Designing a nanobody against a BrnT family toxin from Jiella

Target sequence: MTFDWDEGKRRWLIDDRKIDFEDMKALFDGRPRLSYSYPRDGEDRTVSLGEINGRLFAVVWMWRGTTLWMITARRAWKREERHYLDMVERH

Starting nanobody (numbered sequentially along the chain): DVQLVESGGGLVQAGGSLRVSCAASGRTSNILTMGWFRQAPGKEREFVAAIQLGSGTTYYADSVKGRFTISRDSAKNTVYLQMNSLKPEDTAVYYCAASSDIFLNPRDFERLFDYWGQGTQVTVSS

The two are predicted to dock like this:
């Protein structure tokens, strides 16, 4: 799987949110995820929730050809964390 | 690693029924979703059905709703696709797939399925 992003956005995220797209690749290494898509500007965008180093992150991405293009990233909101645990953990 | 083995494909008359199975083995602990895709000759592979192994929540392509049922066994290592009211346009190679992701829209996530079976041929004669 190939990953890419806007380098300017990556630097903004590091400075503003302390999140690096390079570190977000780990969400796609076979670990558990919760994902959903929505249409935007004629293309599908996807949000993937997953755990990195004990913290839950959300990455917004889309396909560009065969490349997973990362649009933005953030820490998961509390309601997203609850939804992730309910859906990913078996009861 | 994870292996997926399909069985149950074959030839059936239009209007008939067929059940295909997929057994997962190996490192299955992170497998959260299993599903079925199909590919007819000269066409792109398309989503058919998926099931979240934990919750049992199911998803179906519009073209198969009401006719196909995906289910899982109690050990959650095997999924089944019961295909009723089969039509000639259901003729395809059916692929089992598995993912460590829970997709709310599995059709949109084909490239996130990590593991694929070799496929089983289903042929519906008129």
């Amino acid at each position: 799987m190939t990953f890419d992003w806007d380098e300017g956005k990556r630097r903004w995220l590091i400075d503003d949110r302390k999140i690096d797209f390079e570190d977000m690749k780990a969400l796609f290494d076979g670990r558990p995820r919760l994902s959903y898509s929505y249409p935007r500007d004629g293309e599908d965008r996807t949000v993937s929730l997953g755990e990195i180093n004990g913290r839950l992150f959300a990455v917004v991405w889309m396909w560009r050809g065969t490349t997973l293009w990362m649009i933005t990233a953030r820490r998961a909101w509390k309601r997203e964390e609850r939804h992730y645990l309910d859906m990913v953990e078996r009861h | 690693d994870v292996q997926l083995v399909e069985s149950g494909g074959g030839l059936v008359q239009a209007g008939g029924s067929l059940r295909v199975s997929c057994a997962a083995s190996g490192r299955t602990s992170n497998i959260l979703t299993m599903g079925w895709f199909r590919q007819a000759p000269g066409k792109e592979r398309e989503f058919v059905a998926a099931i979240q192994l934990g919750s049992g929540t199911t998803y179906y392509a519009d073209s198969v709703k009401g006719r196909f049922t995906i289910s899982r066994d109690s050990a959650k290592n095997t999924v089944y696709l019961q295909m009723n009211s089969l039509k000639p346009e259901d003729t395809a190679v059916y692929y089992c797939a598995a993912s460590s992701d829970i997709f709310l829209n599995p059709r949109d996530f084909e490239r996130l399925f990590d593991y694929w079976g070799q496929g089983t041929q289903v042929t519906v004669s008129s």

All structures and binding effects here come from computation, not measurement.

1. Problem: With the starting nanobody as the template, characterise the binding outcome of F103L, R111W and L112M together. Solution: Greatly impaired predicted binding. In the template's CDR3, Phe103 grazes target Ser35, Arg111 rests on target Trp63 and hydrogen-bonds to the Gly65 backbone, and Leu112 lies against target Trp61. The design has no reliable pose, and no single substitution can be blamed.

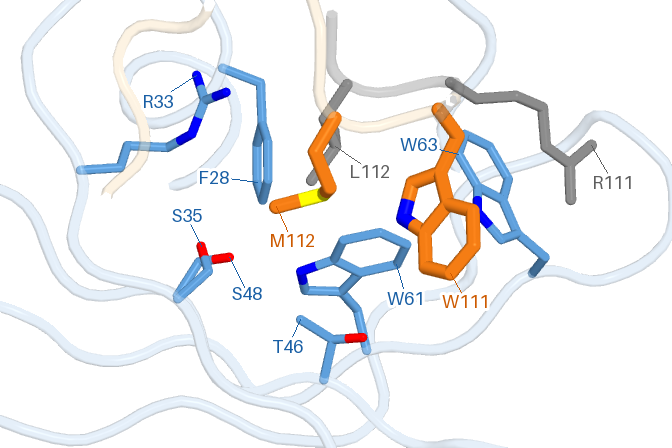
R111W and L112M near target Trp61 and Trp63, with old side chains gray, new ones orange and target residues blue. Throughout, dashed lines are the polar contacts of just the one model drawn; some don't hold up in repeat predictions, and the text doesn't count them.

2. Problem: What is the expected effect of Q52A, S100Y and R111I? Solution: They are expected to diminish binding sharply. Gln52 in CDR2 only brushes target Met87, but Ser100 in CDR3 hydrogen-bonds with target Gly30, Arg31 and Arg33. No dependable pose emerges. Tyrosine may crowd that site, and isoleucine lacks Arg111's side-chain hydrogen bonding.

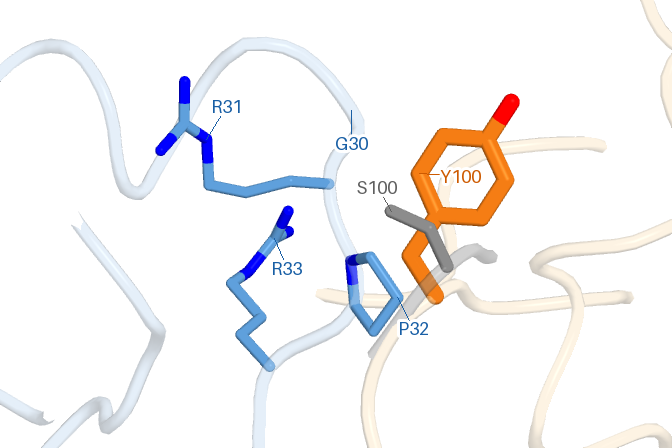
S100Y beside target Gly30, Arg31, Pro32 and Arg33.

3. Problem: Gain, loss or no change from G54R, D101S and L104Y? Solution: A predicted loss. Arg54 in CDR2 adds a hydrogen bond to the target Val88 backbone, and Tyr104 in CDR3 extends leucine's packing from target Tyr36 to Leu34 and His83. However, Ser101 gives up aspartate's salt bridge with target Arg33 and its bond to the Ser35 backbone, which may outweigh those additions.

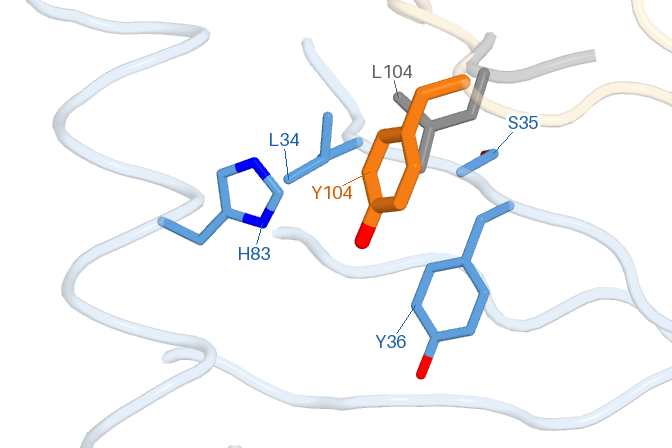
L104Y among target Leu34, Ser35, Tyr36 and His83.

4. Problem: Does D101H make the nanobody a weaker binder? Solution: Yes, far weaker in the prediction. Asp101 pairs with target Arg33 and hydrogen-bonds to Ser35, whereas the histidine design cannot be placed with confidence. A bulkier ring with no negative charge is probably a poor substitute for the carboxylate.

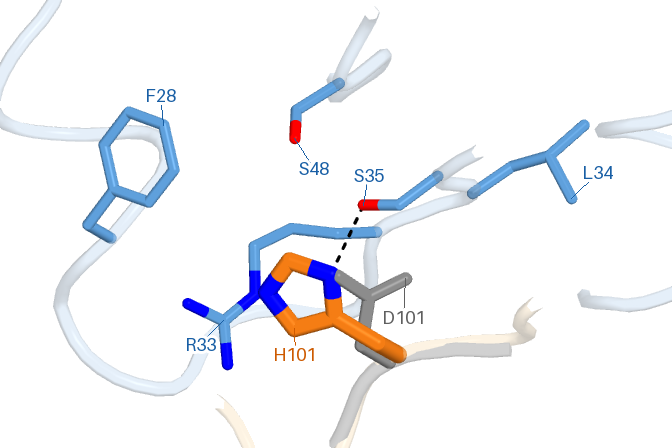
D101H near target Arg33 and Ser35.

5. Problem: Is it correct that the design with L32I, I102V and F103L outperforms the template? Solution: Incorrect; it is predicted to underperform badly. Leu32 in CDR1 touches target Pro32 and Val88. Ile102 pairs its backbone with target Arg33 and Ser35 while packing against Leu34 and Met87. The substitutions are all hydrophobic yet leave no credible pose, suggesting that shape matters too.

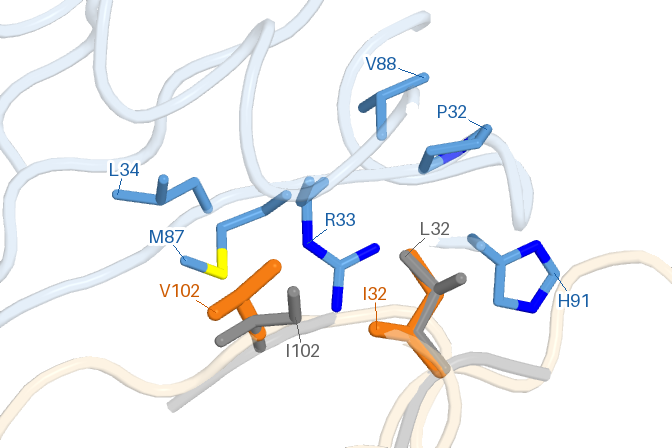
I102V and L32I near target Pro32, Leu34, Met87 and Val88.

6. Problem: Characterise the binding outcome of I102W, F103Y and L112E. Solution: Severely impaired predicted binding. The pose becomes uncertain. Tryptophan may be too large for Ile102's place by target Leu34 and Met87, and glutamate brings charge to where Leu112 meets target Trp61, but their effects cannot be separated.

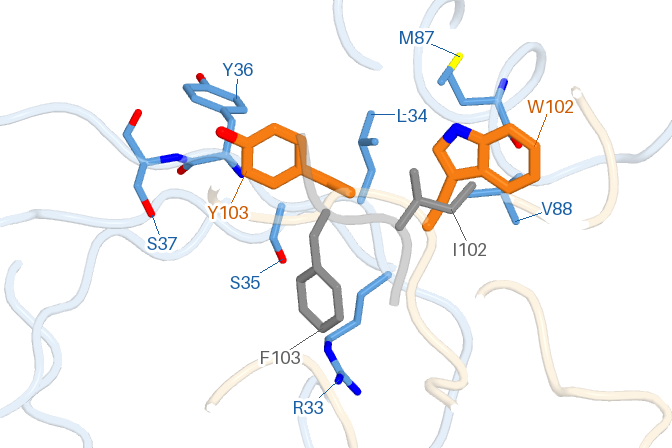
I102W and F103Y near target Leu34, Ser35 and Met87, with the variant laid onto the template's pose.

7. Problem: What is the expected effect of L104H? Solution: It is expected to weaken binding greatly. Leu104 pairs its backbone with target Ser35 and leans on Tyr36, but histidine yields no trustworthy pose. Its polar ring may suit this patch less well than an aliphatic side chain.

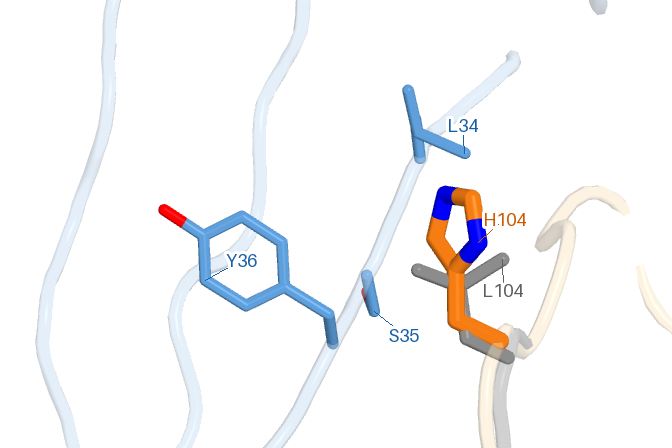
L104H beside target Leu34, Ser35 and Tyr36.

8. Problem: Gain, loss or no change from S100Q, D101Q and F109G? Solution: A large predicted loss. No convincing pose remains. Gln101 lacks the charge to form a salt bridge with target Arg33, and Gln100 is much longer than serine. Phe109 has no lasting target contact, though glycine there might loosen CDR3.

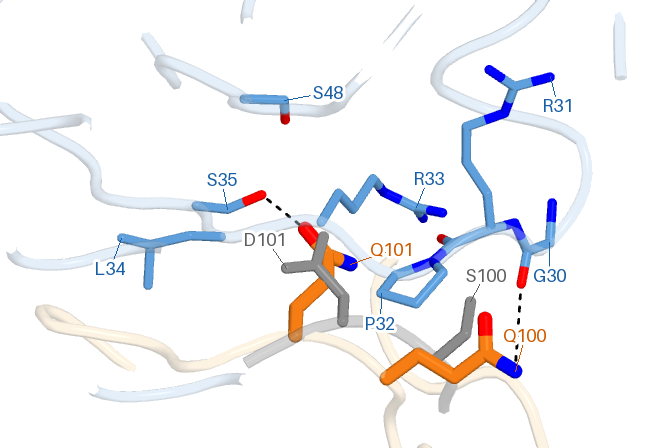
D101Q and S100Q near target Gly30, Arg33 and Ser35.

9. Problem: Does S100N make the nanobody a weaker binder? Solution: Not weaker; it is predicted to be stronger. Asn100 keeps the hydrogen bond to the target Gly30 backbone and the backbone pairing with Arg33. It gives up serine's other bonds, to Arg31 and Arg33, but now packs against Gly30, so the small amide may fit this loop more snugly. This design becomes the template.

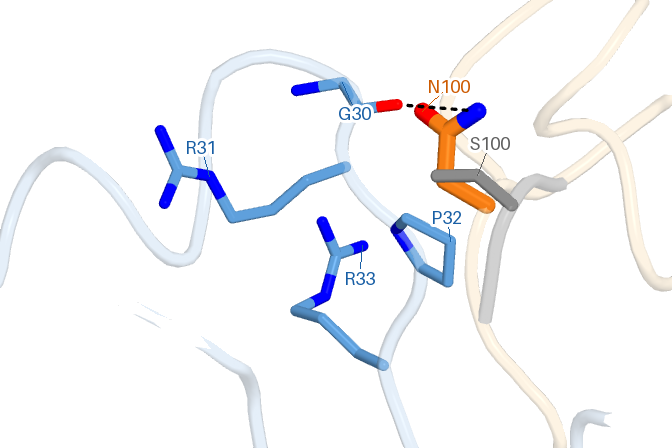
S100N beside target Gly30, Arg31, Pro32 and Arg33.

10. Problem: Is it correct that adding G54R, L104V and P106I outperforms the template? Solution: Correct; it is predicted to bind better. Arg54 hydrogen-bonds to the target Val88 backbone and rests on His91, which glycine only grazes. Ile106 in CDR3 packs against target Ser35 and Tyr36, where proline has no stable contact. Val104 keeps target Ser35 and Tyr36 but releases Leu34 and His83, which leucine reaches in this template. Neighbouring contacts also shift, and Ile102 gains target Val88. The added packing may explain the gain, but credit belongs to the set, and all three substitutions enter the template.

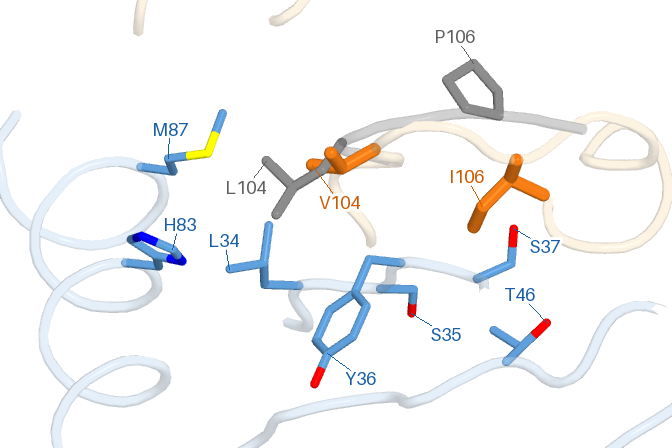
L104V and P106I near target Leu34, Ser35, Tyr36 and His83.

11. Problem: Characterise the binding outcome of L32P. Solution: Heavily impaired predicted binding. Leu32 bridges target Pro32 and Val88, and with proline the nanobody finds no clear pose. Proline probably lacks the reach and may also distort CDR1.

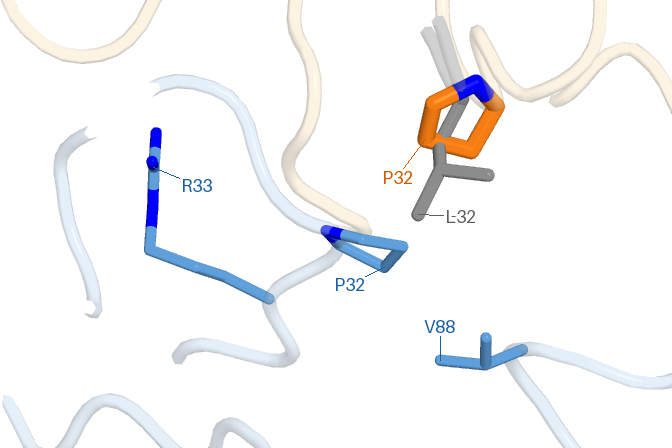
L32P near target Pro32, Arg33 and Val88.

12. Problem: What is the expected effect of N100R? Solution: It is expected to reduce binding substantially. Arg100 keeps asparagine's contacts with target Gly30 and Arg33, so the damage seems indirect. Binder Asn30 loses its hydrogen bond to the target Gly30 backbone, and binder Asp114 loses its salt bridge with target Arg33. A long, positive side chain may disturb these neighbours.

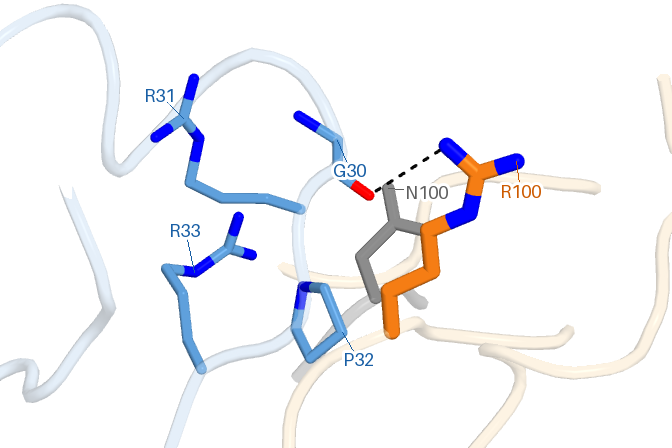
N100R beside target Gly30, Arg31, Pro32 and Arg33.

13. Problem: Gain, loss or no change from Q52G, I106P and R111K? Solution: A large computed loss. Lys111 still rests on target Trp63 but lacks arginine's bond to the Gly65 backbone. Pro106 surrenders the packing on target Ser35 and Tyr36, Gly52 loses a faint touch on Met87, and binder Asn105 drops its backbone bond to target Ser37. Extra packing by binder Asp101 and Val104 apparently cannot compensate.

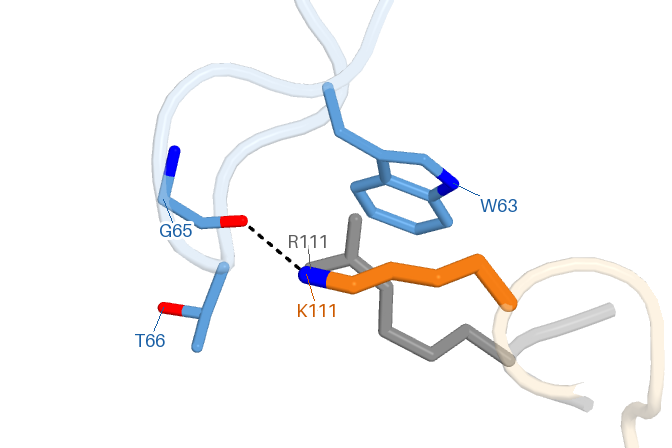
R111K near target Trp63, Gly65 and Thr66.

14. Problem: Does R111V make the nanobody a weaker binder? Solution: Yes, a much weaker one as modelled. Val111 packs against target Trp63 and gains a backbone hydrogen bond to it, but loses the bond to Gly65. Binder Leu32 also leaves target Val88, and Ile106 leaves Ser35. Arginine's long reach and polar tip may help seat the whole nanobody.

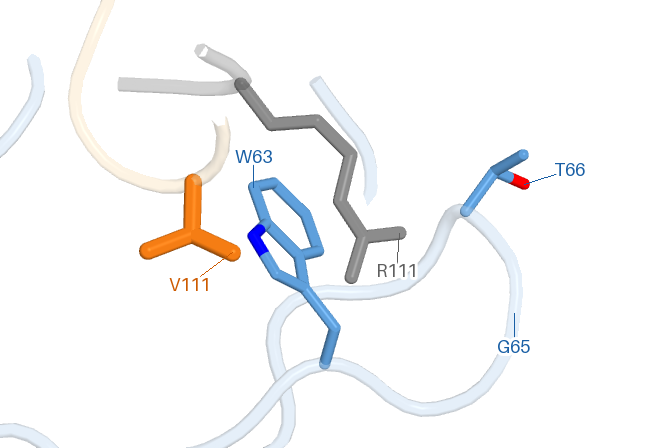
R111V near target Trp63, Gly65 and Thr66.

15. Problem: Is it correct that the design with R54M, F103W and L112W outperforms the template? Solution: Incorrect; its predicted binding is far poorer. No reliable pose is found. Methionine cannot reproduce arginine's side-chain hydrogen bonding at target Val88, and the tryptophans may crowd target Ser35 and Trp61. Their individual effects are unknown.

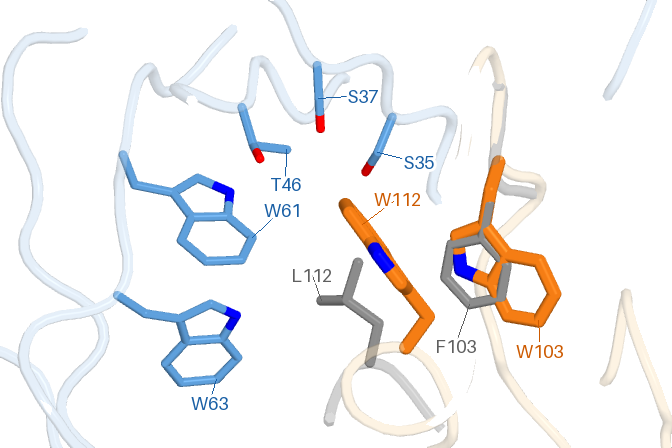
L112W and F103W near target Ser35, Trp61 and Trp63.

16. Problem: Characterise the binding outcome of D101K. Solution: Strongly impaired predicted binding. The design has no well-defined pose. Lysine replaces the carboxylate that engages target Arg33 and Ser35 with a positive charge, which Arg33 probably repels.

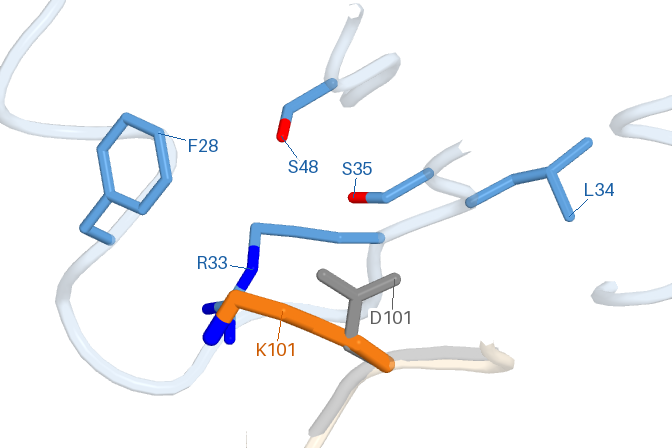
D101K near target Arg33 and Ser35, with the variant laid onto the template's pose.

The best design overall is design 10, carrying G54R, S100N, L104V and P106I. Its predicted binding is far better than that of the starting nanobody, and its modelled interface is moderately confident.

Final sequence: DVQLVESGGGLVQAGGSLRVSCAASGRTSNILTMGWFRQAPGKEREFVAAIQLRSGTTYYADSVKGRFTISRDSAKNTVYLQMNSLKPEDTAVYYCAASNDIFVNIRDFERLFDYWGQGTQVTVSS

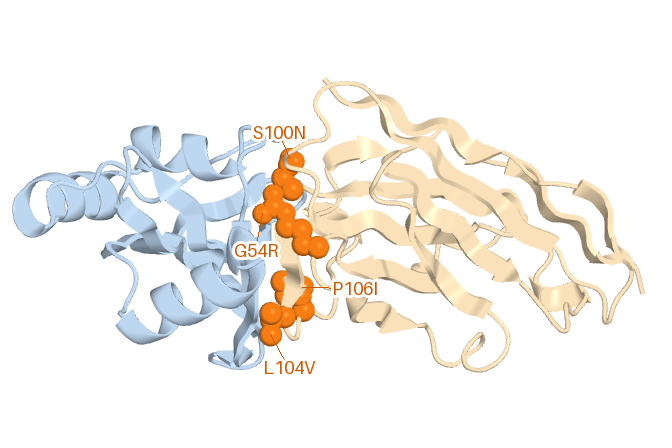
The final complex, with the target pale blue, the nanobody pale orange and side chains that differ from the start as orange spheres.

The predictions favor a CDR3 whose backbone pairs with the target strand from Arg33 to Ser37. Along it, they favor a compact polar Asn100 by target Gly30, a negative Asp101 facing target Arg33, and aliphatic side chains at binder positions 102, 104 and 106 against target Leu34, Tyr36 and Met87. Binder Asp114 and Arg107 add salt bridges to target Arg33 and Asp44.

Around that core, the predictions favor Arg111 reaching across target Trp63 to Gly65, and Leu32 against target Pro32 and Val88. Leu112 on target Trp61 and Arg54 by target Val88 also belong to the preferred interface, although positions 54, 102, 106 and 112 are only ever changed in combination. The clearest things to avoid in the binder are histidine or lysine at 101, arginine at 100, histidine at 104, proline at 32 and valine at 111.